Interviewer: What surface does the binder cover on this target, a bacterial colicin E3-like ribonuclease domain-containing protein?

The target sequence is MDPYKGSVRTNGRSGKSARFYEWDHTHNDIEVYGPGPAYRHLGSMDPRDGDMYKGPVKGRNLQGKLR

The starting nanobody is QVQLQESGGGLVQAGGSLRLSCAASGYTDYILAEGWYRQAPGKEREFVAAIPSGGNTLYADSVKGRFTISRDNAKNTVYLQMNSLKPEDTAVYYCAALVPDYDERRYWGQGTQVTVSS

A model of the two together, with the target as the first chain:
């Protein structure tokens, strides 16, 4: 799978394993989202070590960006 | 399956400068972030600087204002410009790449020695 979907980074996987990543300039971390069509927010990742250190935010998703 | 190779280390007098390079090969298009870490003898490996894809550069407090991380996307190479070097900066410097995978979050280079003499 393409490492990008539009301007959004991916992990190159499909189906349930697909993940999407967007930089959060406010918190200096990486927002992580699940597979389409919902693209639900799964949490925030520390860019230094890859730890998921914040949980999901309700209603946050990439549908508007990834249609 | 990312391979990282550091270069540019050496011996330098305090106050001097060095530029480290980290060439990446393999499945580099999936790298989310690259960075530099260092480990002095008898100490734990510590964070130095990171350059996330599409994000702001990050620095450890001890190196802010002296070190600059940058990236040449065409060469798949990350640089660490180290100025105003101090003996406390003496360490093996490792390049690392964060790749989104279930089991392996970071790939590491072999390390390059930086020695700062007073």
């Amino acid at each position: 799978m393409d490492p990008y979907k539009g301007s959004v980074r991916t992990n190159g996987r499909s189906g349930k394993s697909a993940r999407f990543y967007e930089w959060d300039h406010t918190h200096n971390d990486i927002e992580v989202y699940g597979p389409g069509p919902a693209y639900r927010h799964l949490g925030s990742m520390d860019p230094r070590d890859g730890d998921m250190y914040k949980g999901p935010v309700k209603g946050r998703n990439l549908q508007g960006k990834l249609r | 399956q990312v391979q990282l190779q550091e270069s540019g280390g050496g011996l330098v007098q305090a106050g001097g400068s060095l530029r480290l390079s980290c060439a990446a090969s393999g499945y580099t298009d999936y790298i989310l972030a690259e960075g530099w870490y260092r480990q002095a003898p008898g100490k734990e490996r510590e964070f130095v600087a990171a350059i996330p894809s599409g994000g702001n550069t990050l620095y450890a407090d001890s190196v802010k204002g002296r070190f600059t991380i940058s990236r040449d996307n065409a060469k798949n190479t990350v640089y660490l410009q180290m100025n105003s070097l101090k003996p406390e900066d003496t360490a093996v410097y490792y390049c690392a790449a964060l790749v989104p995978d279930y089991d392996e979050r970071r790939y590491w280079g072999q390390g390059t020695q930086v020695t700062v003499s007073s």

Designer: It covers strands bearing the target's aromatic Y21 and W23, flanked by loops around R9 to R13 and P47 to G50. Numbering runs sequentially along each chain, not by an antibody scheme. Every structure and outcome here is a computed prediction rather than a laboratory measurement.

Interviewer: The first trial is N56Q, in the binder's CDR2. Does it improve complementarity?

Designer: No, predicted binding is about unchanged. N56 hydrogen bonds to the target's N28, while the longer glutamine only grazes N28 and W23. That bond seems dispensable, and the parent sequence, our best design so far, stays.

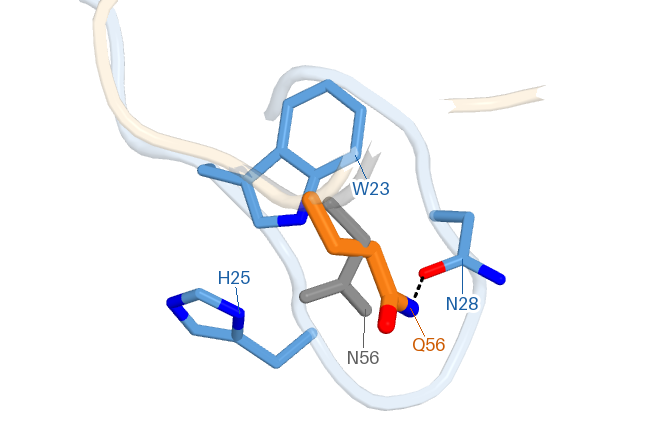
N56Q near target W23, H25 and N28, with the old side chain gray, the new one orange and target residues blue. In every panel, a dashed line is a polar contact in that particular model; some don't hold up in repeat predictions, and the text doesn't count them.

Interviewer: Is the Y30L variant, in CDR1, a poorer binder than the parent sequence?

Designer: Yes, it is predicted to be poorer. The tyrosine lies against target P3, N11 and G12 and hydrogen bonds to the backbone of M1. Leucine, with neither ring nor hydroxyl, just brushes T10. A new backbone hydrogen bond from binder G54 to target H25 apparently cannot compensate.

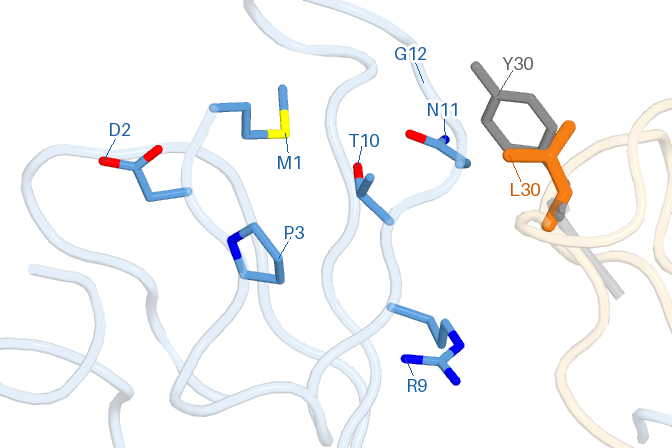
Y30L with target M1, P3, N11 and G12.

Interviewer: Do L58D in CDR2 and D101E in CDR3 together weaken or strengthen the association?

Designer: They weaken it greatly in the prediction. L58 sits lightly by target W23, N28 and P47, and D101 forms a salt bridge with R13. The variant has no reliable placement. Putting charge near nonpolar rings or lengthening the bridging side chain could each be responsible.

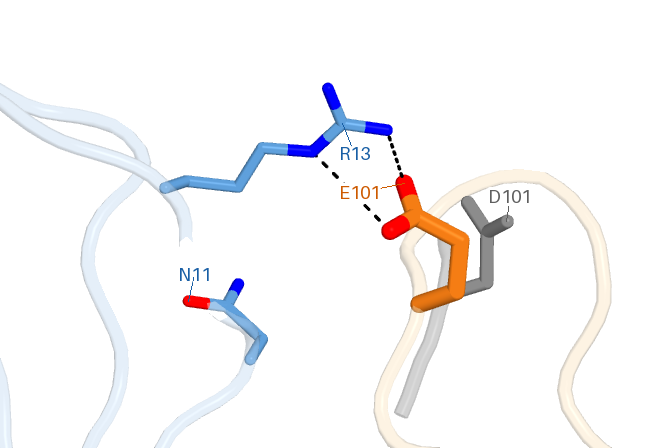
D101E with target N11 and R13.

Interviewer: What is the impact of D29S in CDR1 with P100I in CDR3?

Designer: Predicted binding strength decreases. In the parent sequence, D29 touches target P3 and bonds through its backbone to R9, while P100 rests on Y21. The variant's position is uncertain, so contacts cannot tell us which substitution matters.

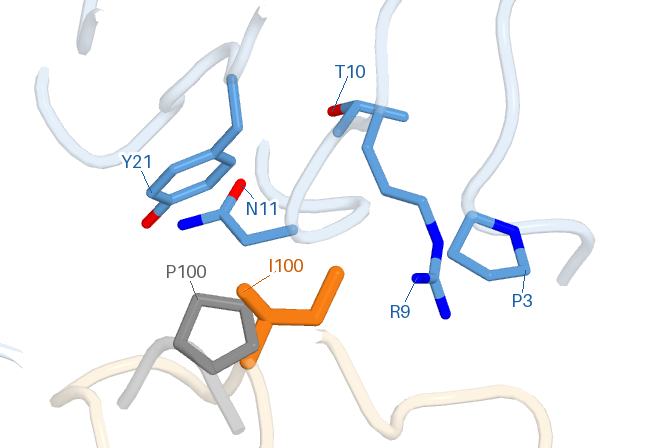
P100I with target N11, Y21 and nearby residues.

Interviewer: Do L98H and R106N, both in CDR3, improve the fit?

Designer: No, modelled binding is far worse. L98 meets target P47 and G50, and R106 lies along D49. The variant finds no dependable arrangement. A polar histidine may suit that patch poorly, and asparagine lacks arginine's reach and charge, but the effects are not separated.

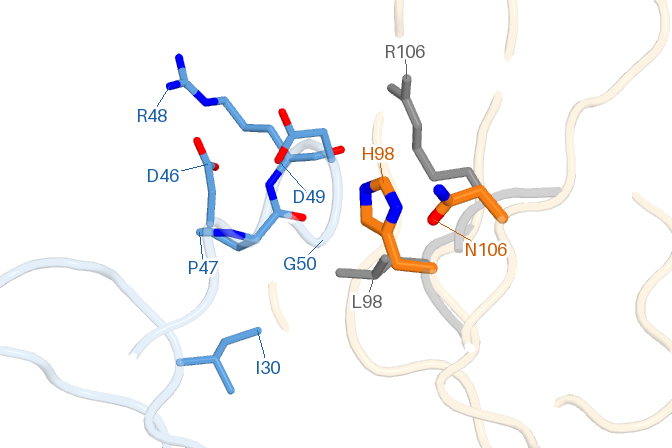
L98H and R106N, laid onto the earlier design's pose, with target P47, R48, D49 and G50.

Interviewer: Does L32I in CDR1 with G55P in CDR2 make a poorer binder?

Designer: Yes, by prediction it does. L32 presses against target Y21, and G55 skims W23 and H25. The new contacts cannot be trusted. Isoleucine branches closer to the backbone and proline restricts a flexible glycine site, so either might disturb its loop.

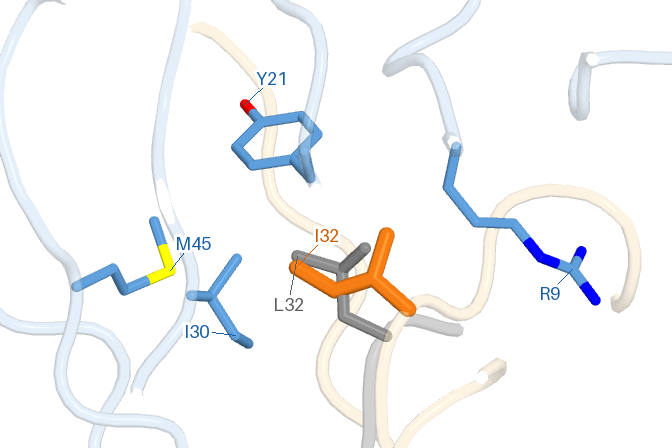
L32I with target R9, Y21, I30 and M45.

Interviewer: Do L98I and P100Q, in CDR3, weaken or strengthen the association?

Designer: They are predicted to weaken it. They reshape the leucine against target P47 and G50 and put a polar amide where proline meets Y21. Both could spoil nonpolar contact, though the modelled complex is too uncertain to show it.

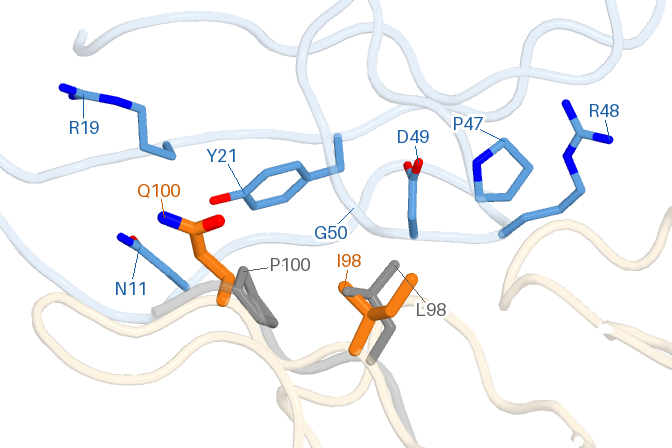
L98I and P100Q with target Y21, P47 and G50.

Interviewer: How does L58P alone affect binding strength?

Designer: Computed binding strength falls sharply. L58 makes only glancing contact with target W23, N28 and P47, and the variant has no settled position. Such light contacts hardly explain the drop. Proline lacks a backbone amide hydrogen and may disrupt the binder's own strand.

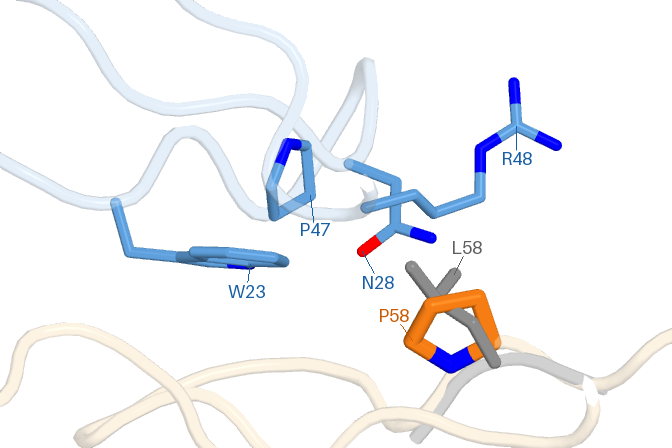
L58P with target W23, N28, P47 and R48.

Interviewer: Do S53W in CDR2 and Y102T in CDR3 improve complementarity?

Designer: Yes, predicted binding improves, and this becomes the parent sequence. Serine hydrogen bonds to target R9, whereas tryptophan spreads across S7, V8, R9, Y21, E22 and I30 and bonds to the backbone of S7. Position 102 goes from grazing R13 to no consistent contact.

Elsewhere, binder A33 reaches target P47 and binder R105 bonds to the backbone of G50, while binder Y30 lets go of M1 and P3. The broad indole ring is the likelier source of the gain, but it is not tested alone.

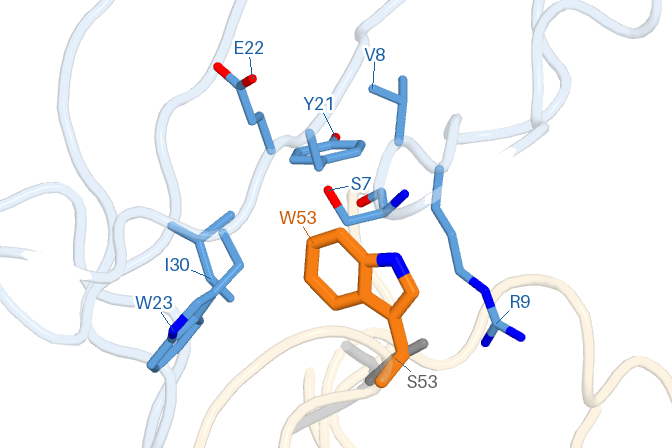
S53W with target S7, V8, R9, Y21, E22 and I30.

Interviewer: Is a variant with L32G and G55P poorer than this new parent sequence?

Designer: Yes, far poorer in the prediction, with no credible docking. Glycine removes the side chain that now touches both Y21 and I30 on the target, possibly leaving a gap. Proline again replaces the glycine near W23 and H25, so it may share the blame.

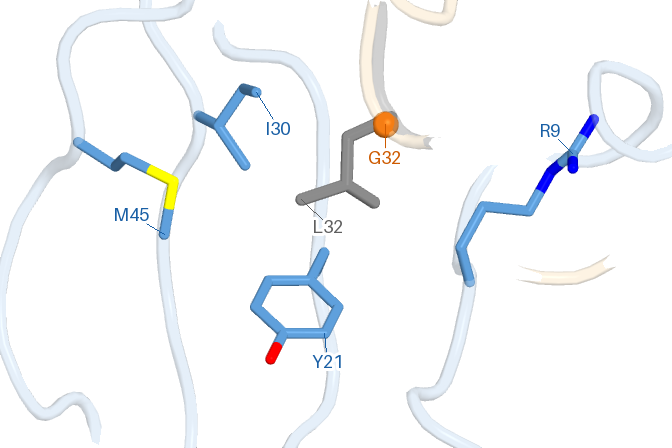
L32G with target R9, Y21, I30 and M45.

Interviewer: Does P100A weaken or strengthen the association?

Designer: It does neither, as modelled, so the parent sequence stays. Alanine keeps proline's contact with target Y21 and adds N11, while binder W53 loses Y21, E22 and I30. The changes may offset each other, and the proline ring seems unnecessary.

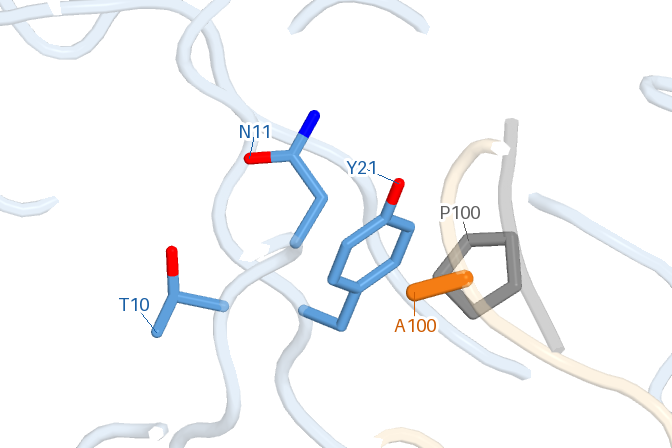
P100A with target T10, N11 and Y21.

Interviewer: What is the impact of Y30Q in CDR1 with G54L in CDR2?

Designer: Predicted binding strength is essentially unaffected, and neither is kept. Glutamine trades tyrosine's contact with target N11 and G12 for a faint touch along R9 to N11. Leucine settles against W23, which glycine only skims. Binder N56 also gains W23, and W53 loses S7. Better coverage of W23 may balance a loss at position 30.

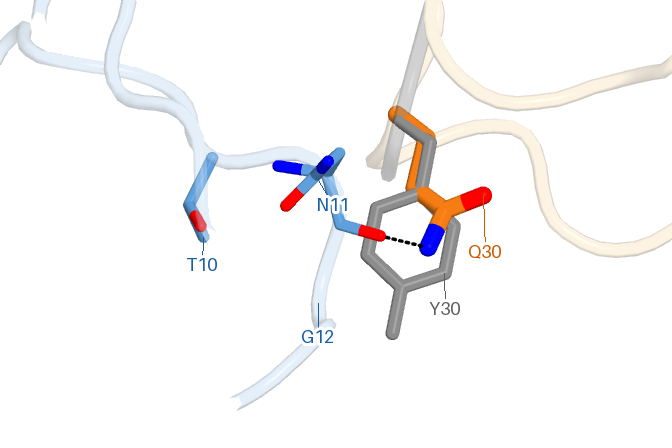
Y30Q with target T10, N11 and G12.

Interviewer: Does L32G with R106H improve the fit?

Designer: No, computed binding is much worse, and the variant cannot be placed reliably. L32's contact with target Y21 and I30 is again removed. The shorter histidine replaces an arginine that bonds to the backbone of R48 and lies along D49. Both L32G variants fare badly, though each carries another substitution.

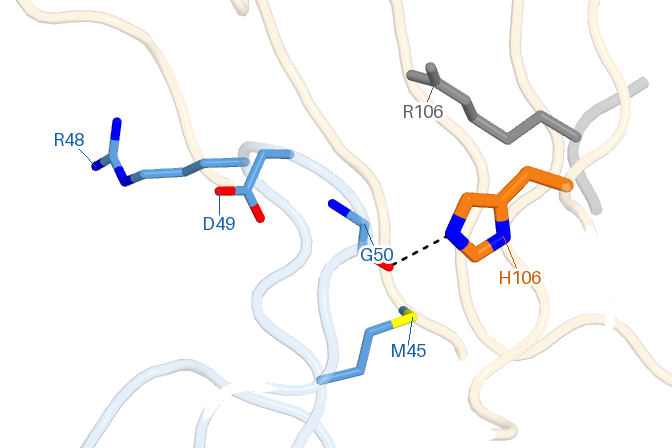
R106H with target M45, R48, D49 and G50.

Interviewer: Does A33V in CDR1, combined with P100A, make a poorer binder?

Designer: No, it is predicted to be a better one, and both carry into the parent sequence. Valine keeps alanine's contact with target P47 while adding nonpolar bulk, and A100 again touches N11 as well as Y21. Binder E104 gains a hydrogen bond to Y21 and contact with M45, although L32 loses I30, W53 loses S7 and L98 loses P47.

Since P100A alone is neutral on the same parent sequence, the gain points to valine, by itself or in concert with A100.

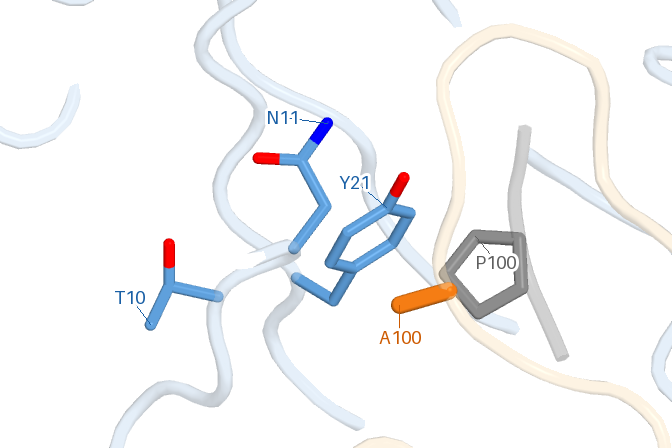
P100A with target T10, N11 and Y21.

Interviewer: Do Y30E and L32I, in CDR1, weaken or strengthen the association?

Designer: They weaken it markedly in the model. Glutamate only brushes target T10 and N11, where tyrosine lies against N11 and G12. Isoleucine retains Y21 and adds I30, but binder W53 loses W23 and E104 loses M45. Losing the ring may hurt, yet its removal is tolerated in the Y30Q pair, so the added charge or L32I may matter too.

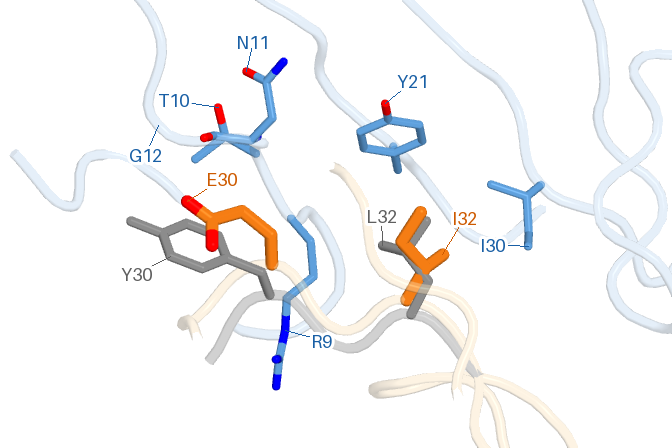
L32I and Y30E with target T10, N11, G12, Y21 and I30.

Interviewer: How does P52I, in CDR2, affect binding strength?

Designer: Predicted binding strength increases, and the substitution is kept. Isoleucine sits against target W23, as proline does, but its neighbours close in: binder N56 and L58 now both lie against W23, and N56 hydrogen bonds to it. Replacing the rigid proline may let the loop wrap this ring more closely.

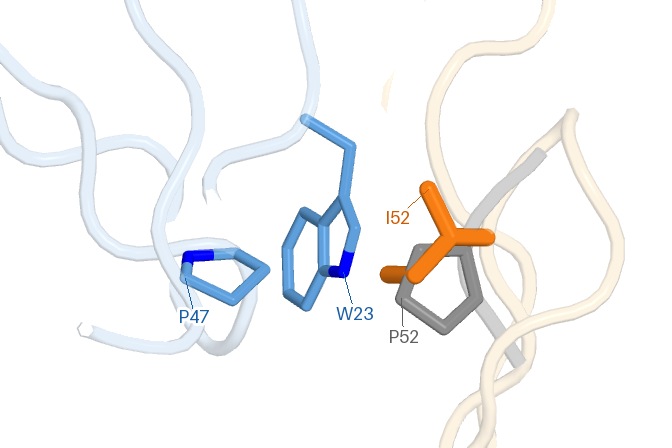
P52I with target W23 and P47.

Interviewer: Which design is best overall?

Designer: This last one, carrying A33V, P52I, S53W, P100A and Y102T. It is predicted to bind far better than the start, though its modelled interface is only moderately certain.

Its sequence is QVQLQESGGGLVQAGGSLRLSCAASGYTDYILVEGWYRQAPGKEREFVAAIIWGGNTLYADSVKGRFTISRDNAKNTVYLQMNSLKPEDTAVYYCAALVADTDERRYWGQGTQVTVSS

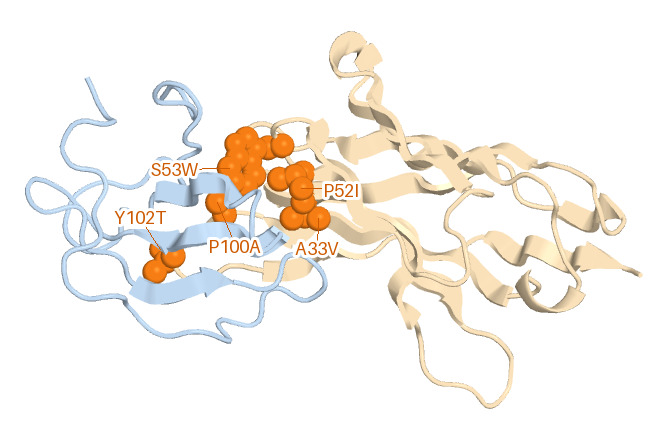
The whole final complex, with the target pale blue, the binder pale orange and side chains that differ from the start as orange spheres.

Interviewer: What does this target want from a binder?

Designer: The predictions favor nonpolar coverage of its aromatic strands. That means a large ring at binder position 53 spanning target R9 to W23, isoleucine at 52 and leucine at 58 against W23, and leucine at 32 with a small residue at 100 against Y21. Valine at 33 covers P47, and leucine at 98 meets M45 and G50.

Polar contacts hold the edges. The backbones of binder D29 and I31 bond to target R9, binder Y30 reaches the amino terminus, D101 pairs with R13, and E104 bonds to Y21. Binder Y37 and R106 bond to the backbone of target R48, with framework F47 alongside.

The predictions argue against proline at 58 and leucine at 30. Less certainly, since the evidence comes from pairs, they discourage proline at 55, acidic residues at 30 or 58, bulk at 100, and replacing L32, L98 or R106.